The target was the YopX protein domain-containing protein.

Target sequence: MGNPERRFRLRQDHEIVGYMRKLSERMVLFSKDGFWWRGYKPEYNEVDEFIGIRDCNNRYIYEWDILYFKVDPDGPYEEGVILWEGNQQVFGIKAIRHDSFFPLELEGISLFNPRELRVFSHLWLNPELKRQLGVQD

Starting nanobody, numbered sequentially along the chain: QLQLVESGGGLVQAGGSMRLSCAASGSISGSIFGWHRQAPGKQRELVAAIILARIAYDDSVKGRFTISRDNTKNTVYLQMNSLKVEDTAVYYCARNILQGSPDSYWGQGTQVTVSS

Here is the predicted structure of the unmutated complex.
């Protein structure tokens, strides 16, 4: 049972131009910074979805974010990209240095404590990684 | 065609222990494996999952059950300790990896019965 409010990061191509909260079909709020919700609707052509959790610094985690995470909870941090897996309808972390995908949740069971996760970038600032993943403009 | 075969179920008294095994006919590397259970009249529920070194448990079994795997034997295990009557169910091993819904692989199930 999900929250009816949906939250998005807005892009014009690769440039982040704002944020949107969709409270209902008819009530939509905009923000330039994702925190102050009295902004005007920006020009945008793409959206990145808020994945429903915040990282260890309370940053909202969006689709295509790049973050540090751990495969082994007692091991070193690794880098991963937040992706949507359409077949399982779940967001997860695609490891950058090996061919593994870790769903954030599997049948209601979380694989990661959000306090383990730390966003530091996103795909749209990382063109070589974007090409490696085969993501289209 | 990938096959999963569960073994190790049976009857056990409350407070007891039991180890389930799930032998796969092919490589389990890189796969998400899970143990699910289905009690009479209830929906099948995920109990434990493993992918590489990342492990997750349902809250009802946390601290009592341990999932593990041996990639050299292509086998996944579920060690169940401090068993309770409410753990009574048919336990299924499943391979539910990012291959999507069409190729979910399930074993035949093994009955675990916990008596008081």
């Amino acid at each position: 049972m999900g929250n009816p409010e949906r939250r998005f990061r807005l892009r014009q191509d690769h440039e982040i131009v704002g944020y949107m909260r969709k409270l209902s079909e008819r009530m939509v709020l905009f923000s330039k910074d994702g925190f102050w919700w009295r902004g005007y609707k920006p020009e945008y052509n793409e959206v990145d979805e808020f994945i429903g959790i915040r990282d260890c610094n309370n940053r909202y985690i969006y689709e295509w974010d790049i973050l540090y995470f751990k495969v082994d909870p007692d091991g070193p941090y690794e880098e991963g990209v937040i992706l949507w897996e359409g077949n399982q309808q779940v967001f997860g972390i695609k490891a950058i240095r090996h061919d593994s995908f870790f769903p954030l949740e599997l049948e209601g069971i979380s694989l990661f404590n959000p306090r383990e996760l730390r966003v530091f970038s996103h795909l749209w600032l990382n063109p070589e990684l974007k090409r490696q993943l085969g993501v289209q403009d | 065609q990938l096959q999963l075969v569960e073994s190790g179920g049976g009857l056990v008294q409350a407070g007891g222990s039991m180890r389930l095994s799930c032998a796969a006919s092919g490589s389990i590397s890189g796969s998400i494996f899970g143990w699910h259970r289905q009690a009479p009249g209830k929906q099948r529920e995920l109990v434990a999952a493993i992918i590489l070194a990342r492990i997750a448990y349902d809250d009802s079994v946390k601290g009592r059950f341990t999932i593990s795997r041996d990639n050299t034997k292509n086998t996944v295990y579920l060690q169940m300790n401090s068993l309770k009557v409410e753990d009574t169910a048919v336990y299924y091993c499943a391979r539910n990896i990012l291959q999507g819904s069409p190729d979910s692989y399930w074993g035949q199930g093994t009955q675990v019965t916990v008596s008081s």

Every structure and outcome here was predicted, and none was measured.

## Variant 1

The binder received I32->M, A49->V, R54->Y and G100->Y. On the target, I32 had rested on P103, A49 had grazed L106, and G100 had grazed N87. R54 had hydrogen-bonded to the target backbone at K70, V71 and L111, lain against P73, F102, L111 and F112, and formed a salt bridge with E116.

This sequence was predicted to bind far more loosely, so the start remained the parent sequence, the best design so far. No reliable complex emerged. Tyrosine cannot reproduce arginine's charge pairing, a plausible but unisolated cause.

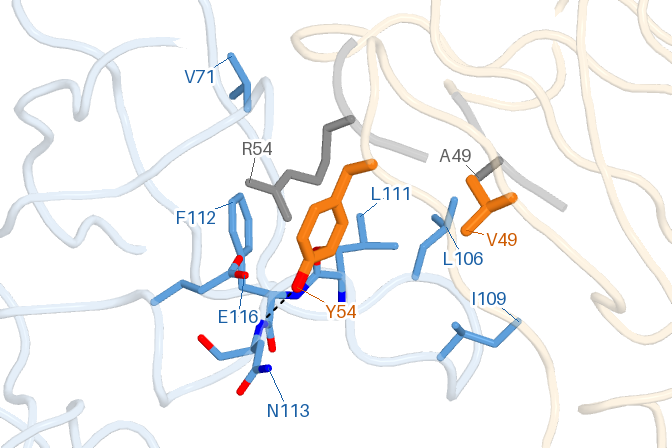
R54->Y and A49->V (old side chains gray, new orange) near target V71, L106, L111 and E116 (blue). Throughout, dashed lines are the polar contacts of just the one model drawn; the text goes by what most predictions agree on, which may be fewer bonds.

## Variant 2

L98->R replaced a CDR3 leucine that lay against target Q88 and F101. Predicted binding was stronger, and this variant became the parent sequence. R98 found no lasting partner, and binder R54 lost a hydrogen bond to target V71, so the contacts did not explain the gain.

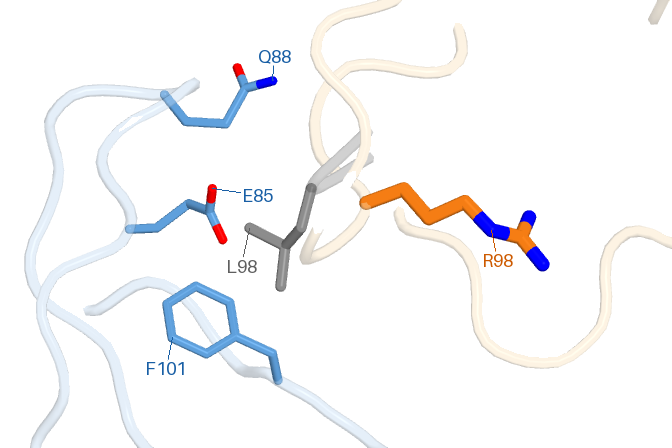
L98->R beside target E85, Q88 and F101.

## Variant 3

I28->V shortened a CDR1 residue with no stable target contact. Carrying it, the binder formed a weaker modelled interaction, and the swap was dropped. Valine made no stable contact either, but a hydrogen bond between the backbones of binder R54 and target V71 disappeared, suggesting an indirect effect.

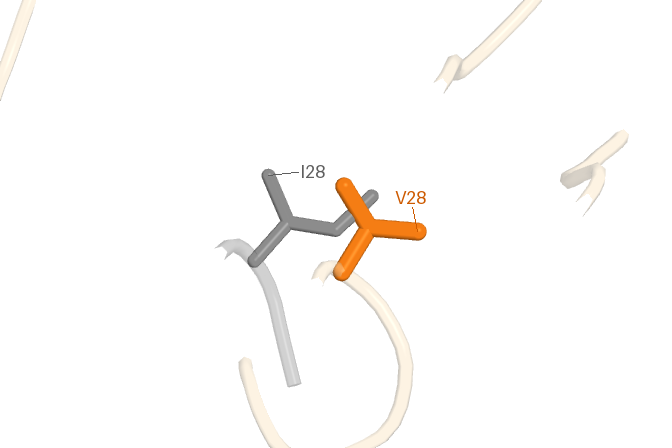
I28->V, with no target residue close enough to draw.

## Variant 4

This variant combined L52->I, A53->V, R54->S and G100->A. Alongside R54's network, L52 had touched target V71 and F102, A53 target V71 and D72, and G100's backbone had hydrogen-bonded to target E85.

The swaps probably impaired binding greatly and were discarded. The binder could not be placed confidently, perhaps because serine lacks arginine's reach and charge.

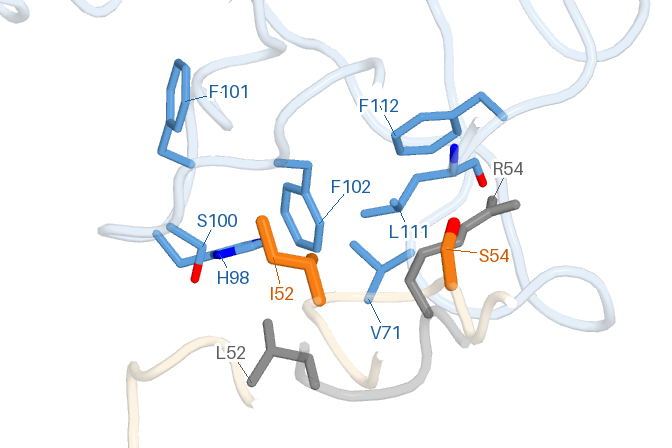
R54->S and L52->I, overlaid on the earlier pose, near target V71, F102 and L111.

## Variant 5

A53->S added a hydroxyl to a side chain resting on target V71 and D72. The variant was expected to roughly equal the parent sequence, which was retained. Serine kept both contacts, so either small side chain apparently fitted.

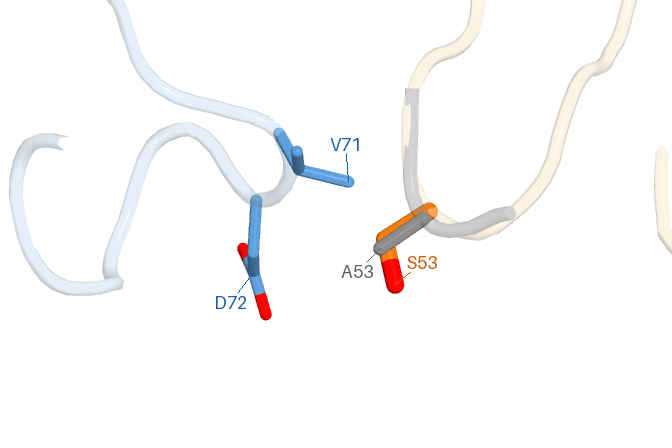
A53->S beside target V71 and D72.

## Variant 6

I28->V and A53->G accompanied I97->F and Q99->R. In CDR3, I97 had contacted target Q88, P103 and L106, while Q99 had hydrogen-bonded to target K94 and leaned on F101.

The sequence bound more loosely in the prediction and was set aside. G53, F97 and R99 only brushed the target, and binder A56 lost target L111. Thinner packing across both loops may have been responsible.

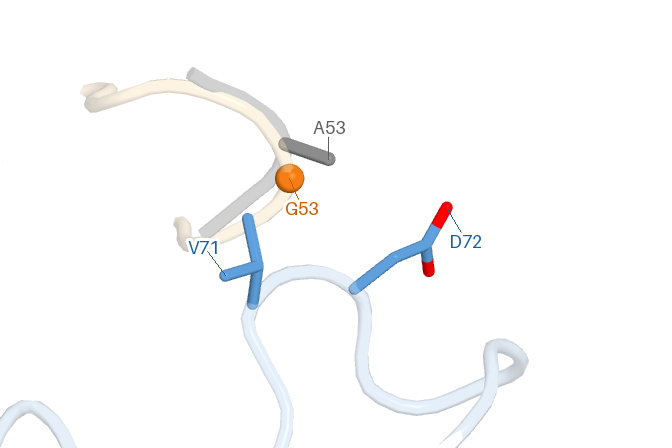
A53->G beside target V71 and D72.

## Variant 7

P102->H replaced a binder proline that skimmed target Q88. Computed binding was about on par with that of the parent sequence, which stayed. Histidine lay against target N87 and hydrogen-bonded to it. Such a bond may gain little because it replaces bonds to water.

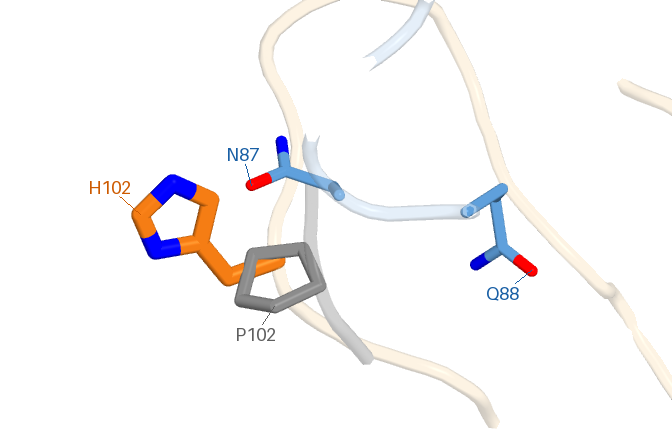
P102->H beside target N87 and Q88.

## Variant 8

The swaps were A56->Y, N96->L, G100->N and S101->L. A56 had touched target L111 and N96 target L106, while the backbones of G100 and S101 had hydrogen-bonded to target E85 and Q88, respectively.

Carrying these, the binder formed a far weaker predicted interaction, and none was kept. With no dependable pose, crowding of target L111 by the bulky tyrosine was only one possible reason.

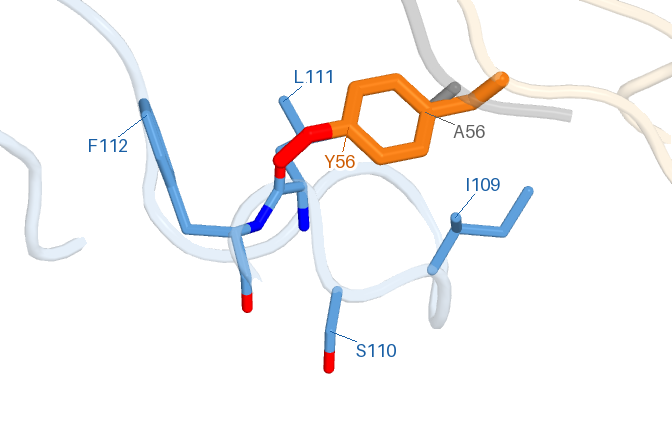
A56->Y near target I109, S110, L111 and F112.

## Variant 9

I32->L, I51->P and P102->A altered residues that had, respectively, pressed on target P103, pressed on target F102 and skimmed target Q88.

Together they probably impaired binding severely, leaving the parent sequence unchanged. No convincing complex was obtained. Proline restricts the backbone and lacks an amide hydrogen, so it may have distorted CDR2.

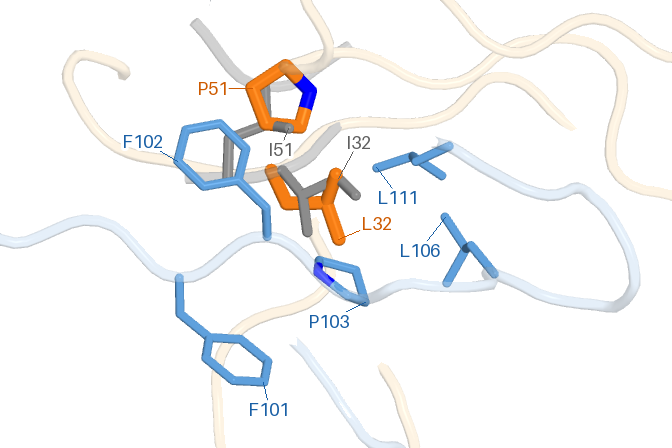
I32->L and I51->P, overlaid on the earlier pose, near target F102, P103 and L106.

## Variant 10

A53->G, R54->K, Q99->K and S101->D changed residues whose target partners included D72, E116, K94 and Q88, respectively.

The variant was expected to fall short of the parent sequence and was dropped. K54 preserved the salt bridge and the bonds to the target backbone at K70 and L111. However, G53 and K99 made only glancing contacts, D101 made no steady one, and L52 lost target V71, so the cost may have arisen outside position 54.

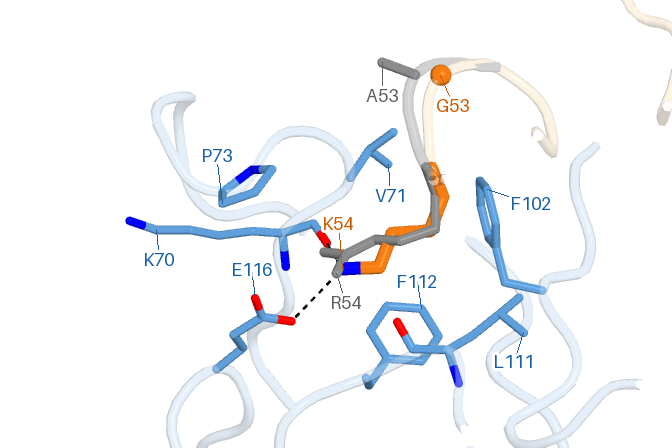
R54->K and A53->G near target K70, V71, L111 and E116.

## Variant 11

R54->N alone replaced the arginine that linked the target's backbone, hydrophobic side chains and E116. The sequence was predicted to bind far more loosely, so arginine stayed.

No trustworthy pose remained. This single swap isolated the position's importance: the site apparently needed a long, positive side chain to lie along target L111 and F112 and reach E116, whereas asparagine is short and neutral.

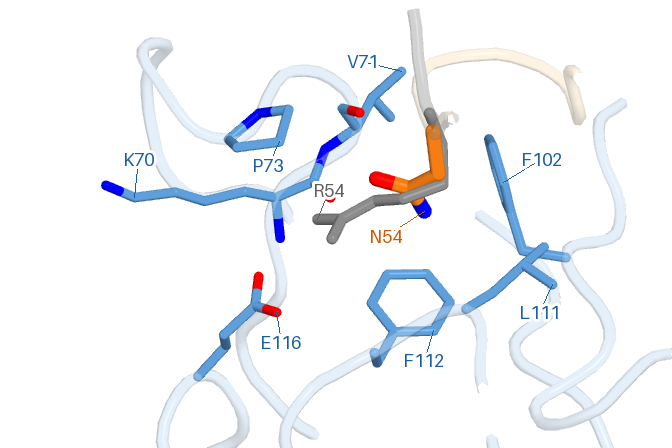
R54->N, overlaid on the earlier pose, near target K70, L111, F112 and E116.

## Variant 12

F33->M, at a position without steady target contact, joined A53->G, I97->F and Q99->K. A53 had touched target V71 and D72, I97 target Q88, P103 and L106, and Q99 target K94 and F101.

Modelled binding was weaker than that of the parent sequence, which was kept. G53 and F97 made only marginal contact, and K99 bonded through its backbone to target Q88. As in variant 6, reduced packing was a plausible cause.

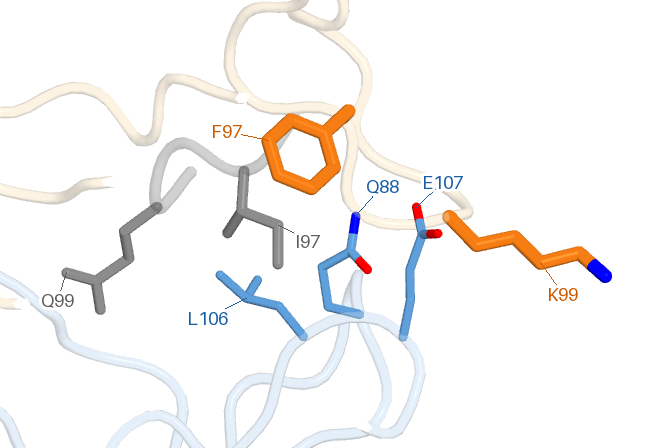
I97->F and Q99->K near target Q88, L106 and E107, with the old binder overlaid on the new pose.

## Variant 13

Here F33->M and I97->F came with R98->L and Q99->P. F33 and R98 had lacked steady partners, while I97 and Q99 held the contacts just described.

Carrying these swaps, the binder formed a stronger predicted interaction and became the parent sequence. L98 took over target Q88, P103 and L106, F97 met target E107, and P99 touched only lightly. Target L111 gained binder I51 but lost A56. Leucine may have filled the space vacated by I97, although no swap was isolated.

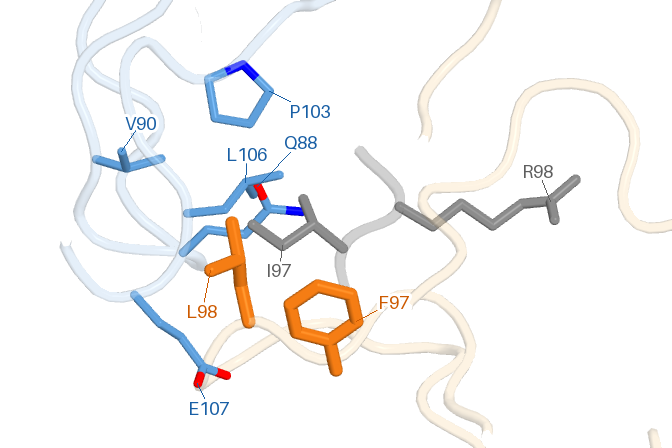
R98->L and I97->F near target Q88, P103, L106 and E107, with the old binder overlaid on the new pose.

## Variant 14

A49->F, I55->K and P99->Q replaced residues that had only grazed the target: A49 at L106, I55 at L111, and P99 at N87 and Q88.

The variant was expected to surpass the parent sequence and replaced it. F49 lay across target L106, I109 and L111, while K55 and Q99 stayed peripheral. Binder F97 shifted to target L106 and A56 regained target L111, though R54 lost target F102. An aromatic ring covering a hydrophobic patch that alanine scarcely reached was a likely contributor, but was not tested alone.

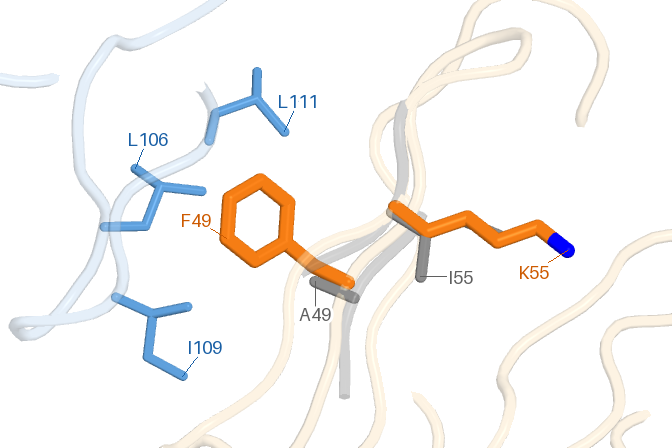
A49->F and I55->K near target L106, I109 and L111.

## Variant 15

The swaps were F49->A, L52->G, A53->G and Q99->K. F49 had covered that patch, L52 target V71 and F102, and A53 target D72, while Q99 had brushed target N87.

The set was expected to fall far short of the parent sequence and was discarded. G52 lost steady contact, the other three merely skimmed the target, and binder D58 left target I109. Stripping hydrophobic side chains from CDR2 probably left less surface buried.

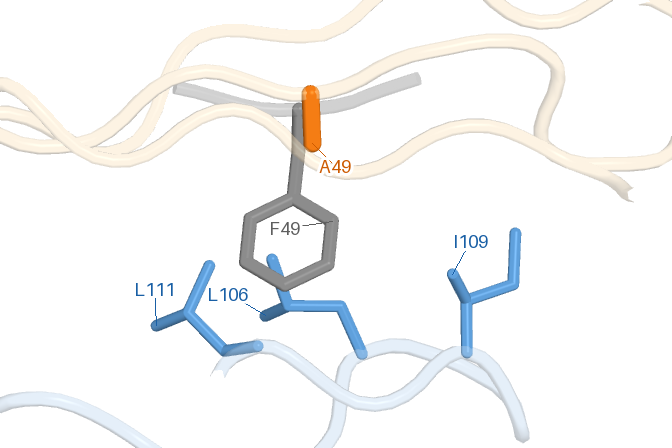
F49->A beside target L106, I109 and L111.

## Variant 16

L52->F, R54->F and D58->I changed residues whose target partners included F102, E116 and I109, respectively.

This sequence bound far more loosely in the model and was not kept. No credible complex formed. Phenylalanine at position 54 can supply neither the salt bridge nor side-chain hydrogen bonds, and extra hydrophobicity apparently did not compensate.

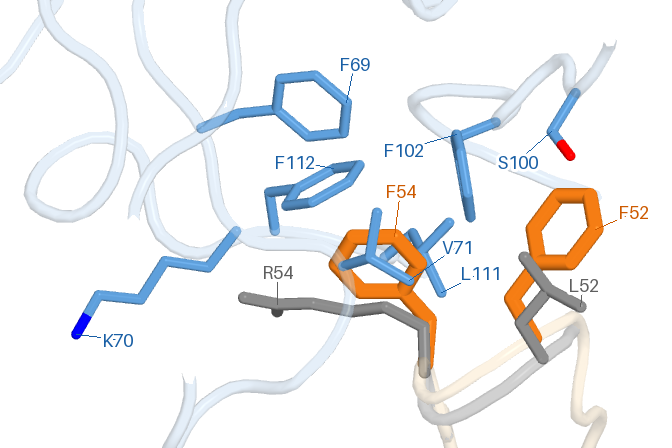
R54->F and L52->F, overlaid on the earlier pose, near target V71, F102, L111 and F112.

## Variant 17

I32->L, R54->K and D58->E each preserved side-chain class. I32 had touched target P103 and D58 target I109, while R54 had bonded to the target's backbone and E116.

Predicted binding was weaker, and the parent sequence stayed. L32 moved to target L106, and E58 kept its partner. K54 retained the salt bridge but lacked the backbone bonds, suggesting that charge alone did not replace arginine's broader hydrogen-bonding group.

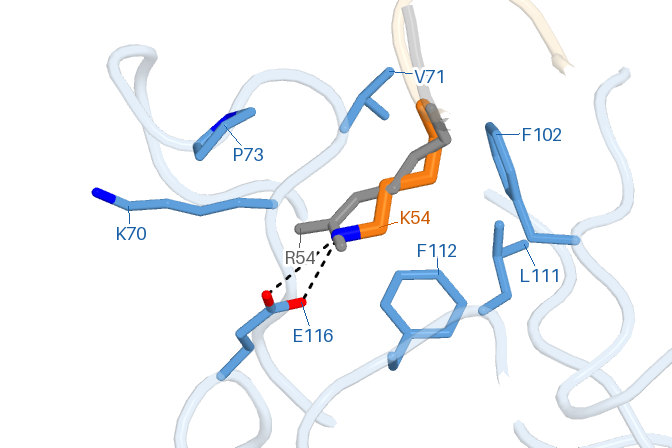
R54->K near target K70, V71, L111 and E116.

## Variant 18

F49->A and L52->G, at residues covering the target's L106 patch and V71/F102 pair, were combined with S104->A, at a residue without steady contact.

Carrying them, the binder formed a far weaker computed interaction, and they were dropped. A49 only grazed target L106, G52 and A104 had no lasting partners, and binder I32 lost target P103. Together with variant 15, this implicated the two shared swaps without separating them.

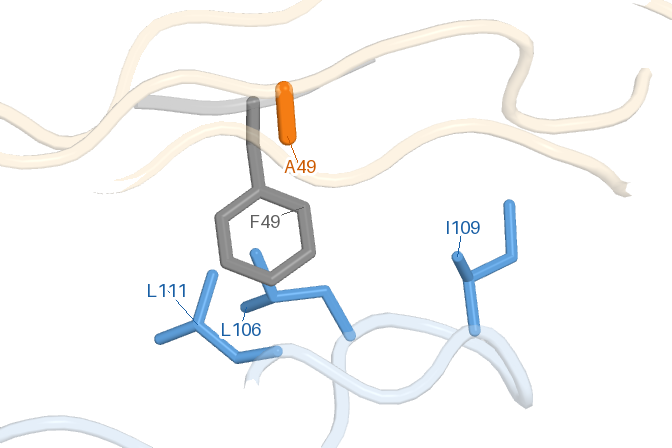
F49->A near target L106, I109 and L111.

## What the predictions favored

Variant 14 was the best design, predicted to bind far better than the start, with a moderately confident interface. Its net swaps were F33->M, A49->F, I55->K and I97->F.

Final sequence: QLQLVESGGGLVQAGGSMRLSCAASGSISGSIMGWHRQAPGKQRELVAFIILARKAYDDSVKGRFTISRDNTKNTVYLQMNSLKVEDTAVYYCARNFLQGSPDSYWGQGTQVTVSS

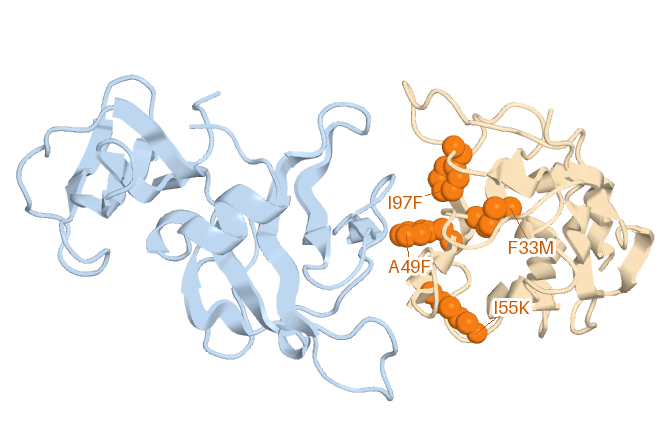
The final complex, with the target pale blue, the binder pale orange and side chains differing from the start as orange spheres.

The predictions favored an interface centered on CDR2, with arginine at 54 pairing with target E116 and bonding to the target backbone. They favored hydrophobic cover around it: F49 over target L106, I109 and L111, and I51 and L52 against target F102. Small side chains suited binder positions 53 and 56, while F97 and L98 together met target L106. Binder I32 rested on target P103, and framework H36 and L46, never varied, contacted target E107.

The predictions most clearly disfavored a neutral residue at 54, and also disfavored valine at 28. Evidence from combined swaps argued against shrinking 49 and 52 together, and against proline at 51, glycine at 53, lysine at 54 or tyrosine at 56.